The target is the bacterial addiction module toxin RelE.

Target sequence: MNLKIVVRKQAEADIAAAAIWYDQQNPGLGTEYLRAVDVCIASIARNPAMYATVYRTVKRALLRRFPYGIFYIITNENIVIIACLHGKQNPNRIKSRS

Starting minibinder sequence: QKKRRKRRKRRKRRFRRIIKFLLKILYRIAENNLEAVKGKHGHHKDKKDKEIEKELERRLQAYRKLKKKLEKMDDGQLASLLRELIEIDEQ

Every structure and effect described here comes from computer prediction, not measurement.

## Mutant 1: I18->R/V37->I

In the binder's first helix, I18 rests against target A19, D23, G30 and L34, while V37 grazes target K4. How is I18->R/V37->I predicted to fare against the incumbent, the best design so far?

Far worse, with no reliable bound structure, so the starting design stays. Arginine probably suits this largely nonpolar patch poorly, though either substitution could be responsible.

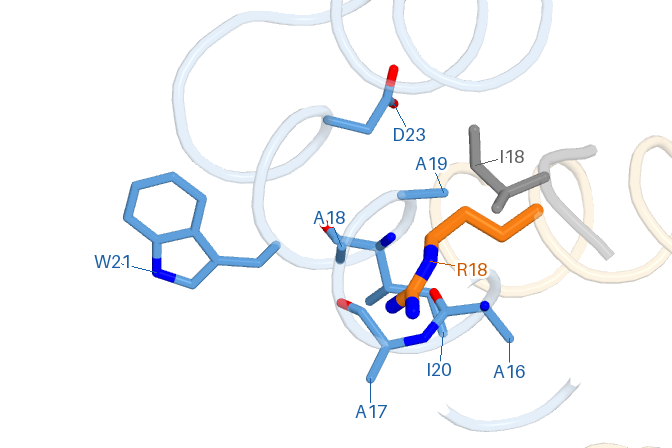
I18->R is overlaid on the earlier pose near target A19, I20 and D23, with the old side chain gray, the new one orange and target residues blue. Dashes in these pictures mark polar contacts in a single prediction; the text follows the consensus of the predictions, so the two can differ.

## Mutant 2: I29->V

Further along helix 1, binder I29 meets target I5 and I41. Is the I29->V mutant predicted to bind more strongly?

No, it is predicted to be weaker. Valine keeps target I5 but loses I41, suggesting that isoleucine's extra carbon helps span this hydrophobic patch.

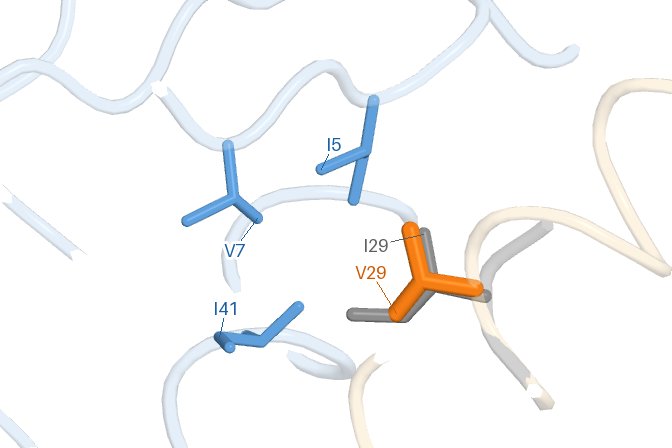
I29->V is shown with target I5, V7 and I41.

## Mutant 3: I29->A

Assume I29->A replaces that same contact with target I5 and I41. Is binding predicted to drop?

Yes, sharply, and the binder cannot be placed with confidence. Alanine's lone methyl group likely leaves the patch unfilled.

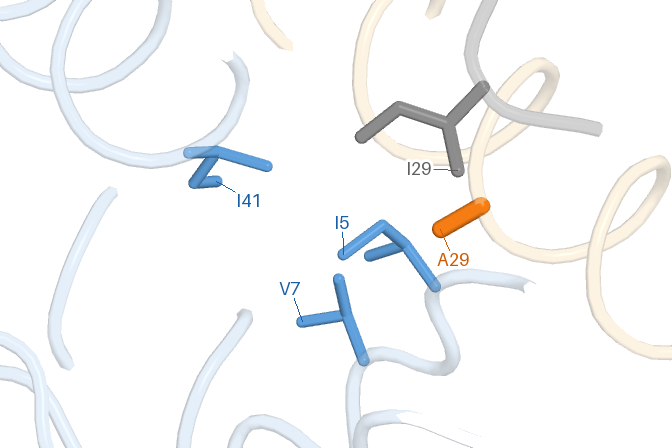
I29->A appears beside target I5, V7 and I41.

## Mutant 4: R28->W/K40->P

Binder R28, in helix 1, forms a salt bridge with target D38; binder loop residue K40 has no lasting target contact. How does R28->W/K40->P fare in prediction?

It fares far worse, and no dependable pose emerges. Tryptophan cannot supply the charge pair, and proline restricts the backbone; either might explain the loss.

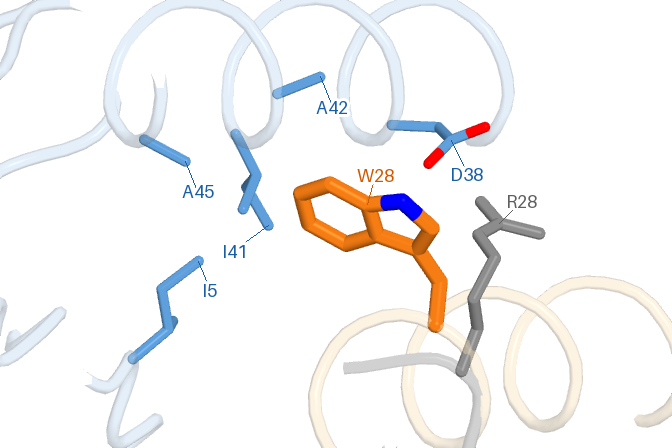
R28->W is drawn among target I5, D38 and I41.

## Mutant 5: F21->Q/I29->V

Binder F21, in helix 1, lies against target T31, L34 and R35, while binder I29 spans target I5 and I41. Is F21->Q/I29->V expected to be a stronger binder?

No, modelled binding is weaker. Glutamine hydrogen-bonds to target T31 and keeps L34 but loses R35; valine again loses target I41. Binder K48's salt bridge to target E77 also disappears. Since I29->V alone is a setback, glutamine's share is unclear.

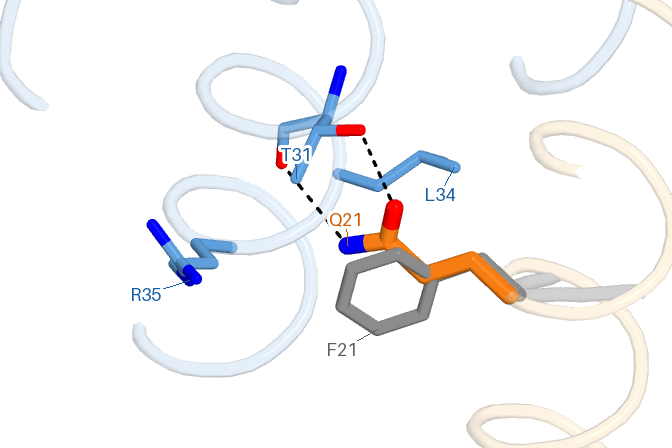
F21->Q faces target T31, L34 and R35.

## Mutant 6: I29->V/N33->Q

A turn beyond I29, binder N33 touches target K4 and hydrogen-bonds to the backbone of target I5. Suppose I29->V/N33->Q is introduced. Does predicted binding fall?

Yes, steeply, leaving no trustworthy complex. The loss exceeds that of I29->V alone, suggesting that the longer glutamine fits poorly beside the target strand.

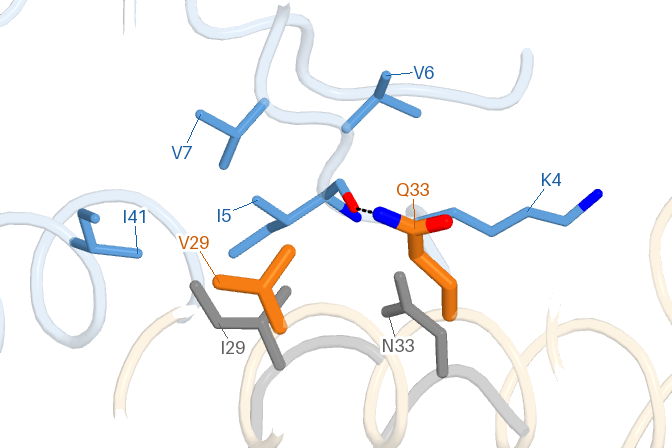
I29->V/N33->Q is shown with target K4, I5 and I41.

## Mutant 7: F21->Y/A36->I

Binder F21 covers target T31, L34 and R35, while binder A36, late in helix 1, only brushes target N2. How is F21->Y/A36->I predicted to compare with the incumbent?

It fares better and becomes the incumbent. Tyrosine preserves the ring's contacts, and isoleucine settles against target N2 and K4, although binder K48 loses its salt bridge. The added packing plausibly helps, but the two substitutions' effects cannot be separated.

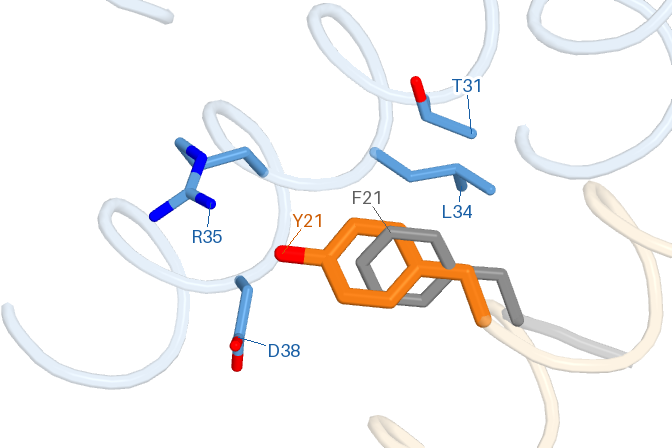
F21->Y appears with target T31, L34, R35 and D38.

## Mutant 8: R14->H/R17->Y

In helix 1, binder R14 pairs with target D23 and touches P27; binder R17 skims target T31. Is R14->H/R17->Y predicted to bind more tightly?

No, it is predicted to bind about as well, and the incumbent stays. Histidine keeps target P27 and hydrogen-bonds to D23, perhaps standing in for the salt bridge. Tyrosine remains marginal to the interface.

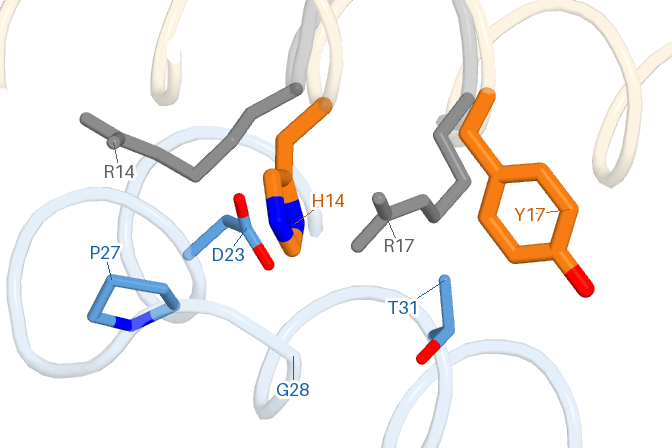
R14->H/R17->Y is drawn near target D23, P27 and T31.

## Mutant 9: I18->Q/I88->W

Binder I18 contacts target A19, D23, G30 and L34, and I88, in the binder's terminal loop, touches target Q10. With I18->Q/I88->W, is binding expected to drop?

Yes, greatly, and the bound arrangement becomes uncertain. A polar amide may disrupt hydrophobic packing, or tryptophan may crowd the loop's contact.

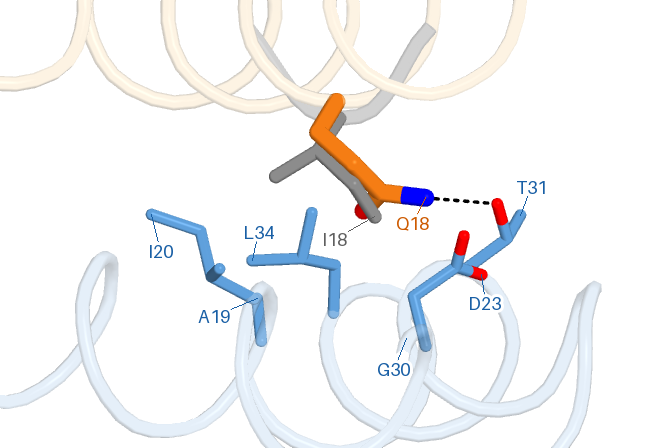
I18->Q sits among target A19, D23, G30 and L34.

## Mutant 10: Y21->L/I29->V

Binder Y21 meets target T31, L34 and R35, and binder I29 meets target I5 and I41. How does Y21->L/I29->V fare in the model?

About equally, so neither substitution is kept. Contacts with target R35 and I41 are lost, but binder R17 gains a salt bridge to target D23, and binder L26 reaches target V7. These gains may offset valine's earlier cost.

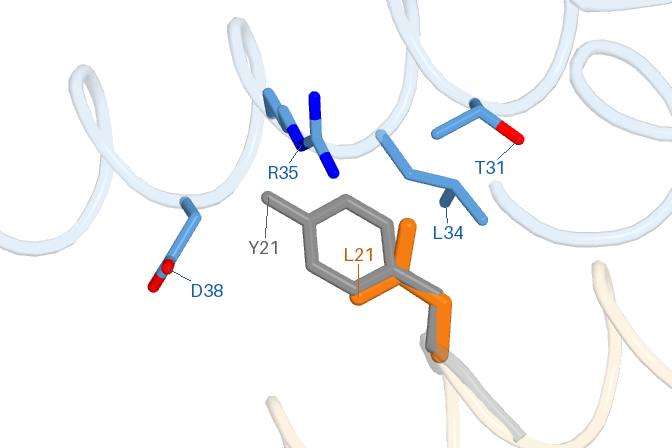
Y21->L is shown beside target T31, L34 and R35.

## Mutant 11: I88->V

Binder I88 leans on target Q10. Is the I88->V mutant a stronger binder in prediction?

Yes, it is predicted to be stronger and becomes the incumbent. Valine touches target K9 and A13 as well as Q10. The smaller side chain seems to let the loop nestle against the target helix.

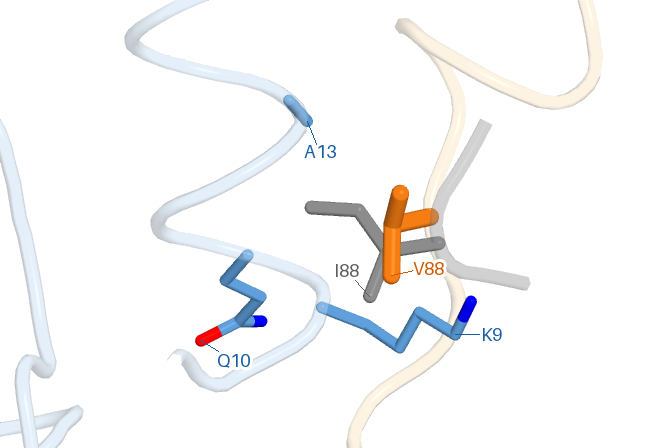
I88->V appears with target K9, Q10 and A13.

## Mutant 12: I36->V/L85->F

Binder I36 contacts target N2 and K4; binder L85, in helix 3, hardly reaches target A13 and A16. Assume I36->V/L85->F is introduced. Is binding predicted to drop?

Yes, it is. Valine adds target L3, and phenylalanine rests on target A16, so the contacts do not explain the decline.

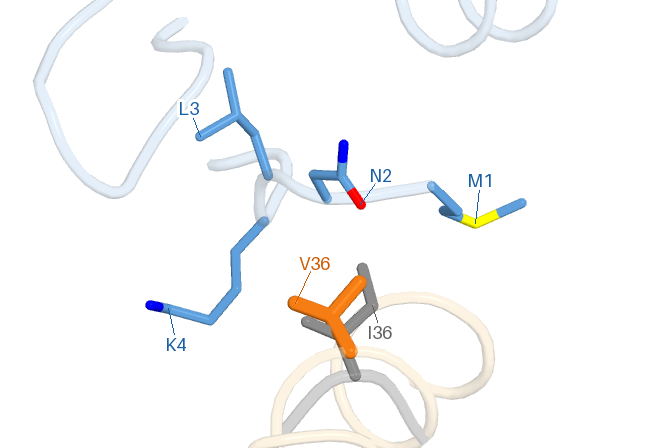
I36->V is drawn with target N2, L3 and K4.

## Mutant 13: Y21->L

Binder Y21 still covers target T31, L34 and R35. How is Y21->L alone predicted to fare?

About equally, and tyrosine stays. Leucine keeps target T31 and L34 while giving up R35, suggesting that nonpolar packing matters more here than an aromatic ring.

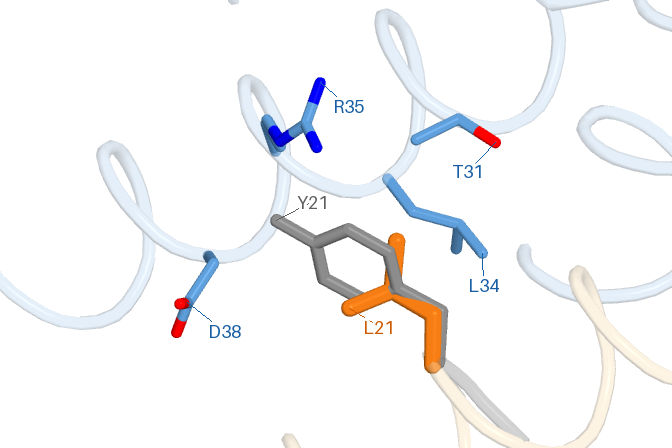
Y21->L faces target T31, L34, R35 and D38.

## Mutant 14: I18->L/R28->F

Binder I18 fills the patch around target A19 and L34, and binder R28 pairs with target D38. Is I18->L/R28->F expected to bind more strongly?

No, predicted binding is far weaker, with no convincing placement. Phenylalanine cannot form the salt bridge, and leucine's different branching may fit poorly; neither is tested alone.

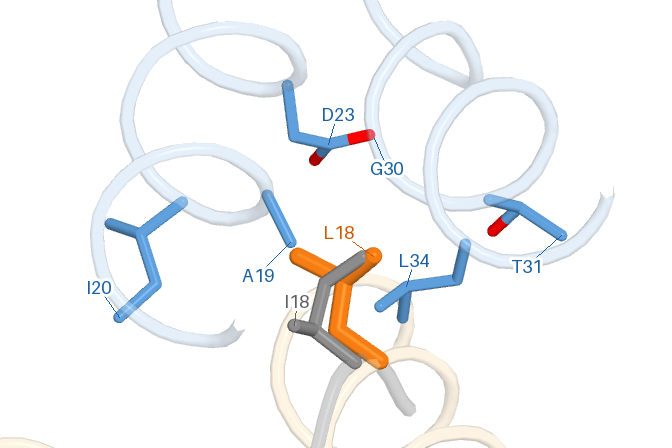
I18->L is shown among target A19, D23, G30 and L34.

## Mutant 15: I36->K/R83->K

Binder I36 lies against target N2 and K4, while binder R83, in helix 3, makes no consistent target contact. Given I36->K/R83->K, does computed binding decline?

Yes, it declines. Binder K36 touches target N2 and L3 and hydrogen-bonds to L3's backbone, but loses K4, possibly through repulsion between lysines. Binder Y21 also loses target R35. A contribution from R83->K cannot be excluded.

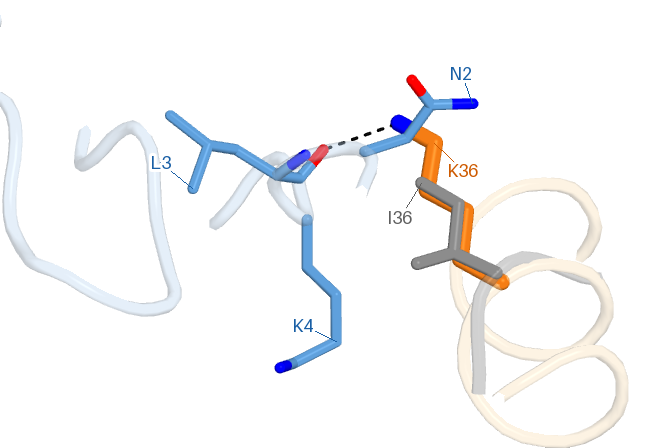
I36->K appears beside target N2, L3 and K4.

## Mutant 16: Y21->K/N33->Q

Binder Y21 contacts target T31, L34 and R35; binder N33 engages target K4 and the I5 backbone. How is Y21->K/N33->Q predicted to fare?

Far worse. Lysine keeps target T31 and L34 but brings positive charge near R35, which is probably unfavorable. Glutamine hydrogen-bonds to the backbone of target K4 and I5, yet may also contribute to the loss.

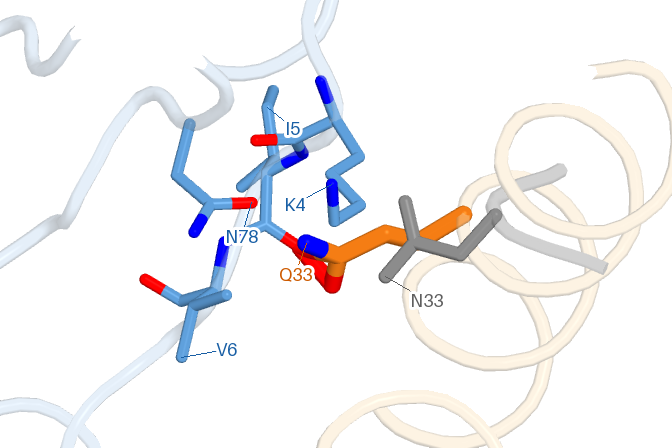
N33->Q is drawn with target K4, I5, V6 and N78.

## Mutant 17: N33->Q

Here only binder N33, the partner of target K4 and I5, changes. Is N33->Q predicted to be a stronger binder?

No, it is predicted to be far weaker. Glutamine retains the backbone hydrogen bond and touches both target residues, so the contacts offer no clear explanation. Its extra length may shift the binder, as new contacts from binder Y63 and L82 to target E12 and I20 suggest.

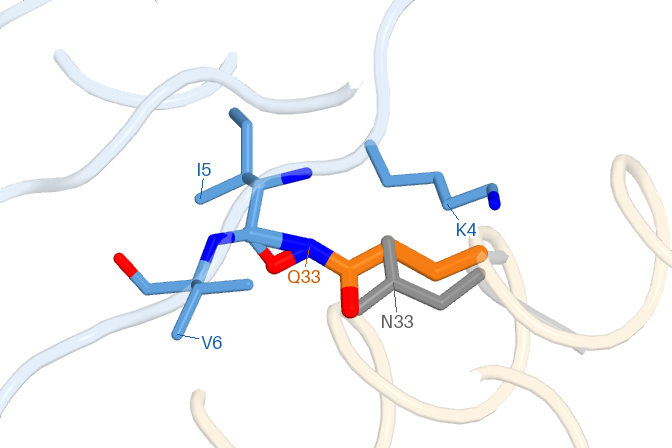
N33->Q lies alongside target K4, I5 and V6.

## Mutant 18: R28->K/L82->R

Binder R28 pairs with target D38, and binder L82, in helix 3, grazes target I20. Assume R28->K/L82->R is introduced. Is binding predicted to drop?

No, it is predicted to rise, making this the incumbent. Lysine preserves the salt bridge, arginine still only grazes target I20, and binder R14 loses its bridge to target D23. These contacts neither explain the gain nor single out either substitution.

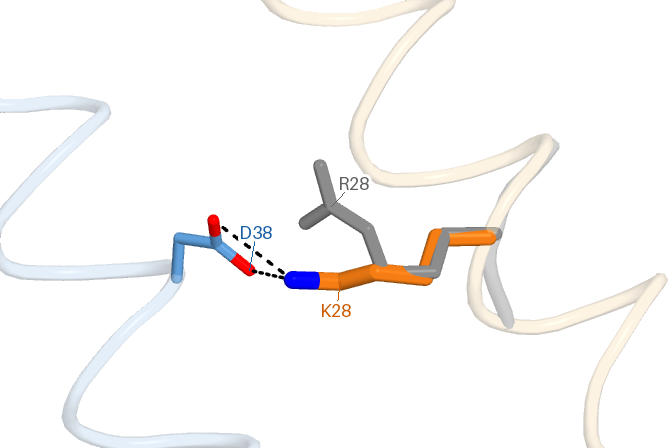
R28->K is shown with target D38.

## The resulting design

The best design overall is mutant 18, which carries F21->Y/R28->K/A36->I/L82->R/I88->V and is predicted to bind far better than the start.

Final sequence: QKKRRKRRKRRKRRFRRIIKYLLKILYKIAENNLEIVKGKHGHHKDKKDKEIEKELERRLQAYRKLKKKLEKMDDGQLASLRRELIEVDEQ

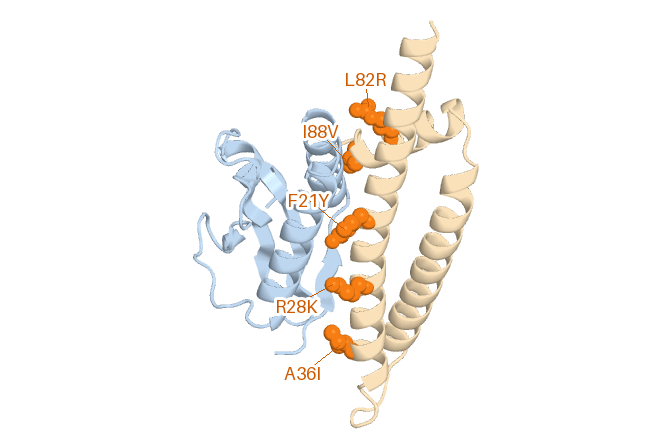
The whole complex shows the target in pale blue and the binder in pale orange, with side chains that differ from the start as orange spheres.

## What RelE wants from a binder

The predictions favor a hydrophobic face on binder helix 1: isoleucine at 18 and 25 against target L34, a ring or leucine at 21, and preferably isoleucine at 29 to span target I5 and I41. Alongside it, they favor binder N33 bonding to the target strand and a positive side chain at 28 opposite target D38. At the edges, valine is preferred to isoleucine at binder position 88, and isoleucine appears suitable at 36.

The clearest binder substitutions to avoid are I29->A and N33->Q. The predictions also discourage replacing I18, putting an aromatic residue at 28, or placing lysine at 21 or 36, although that evidence comes only from paired substitutions.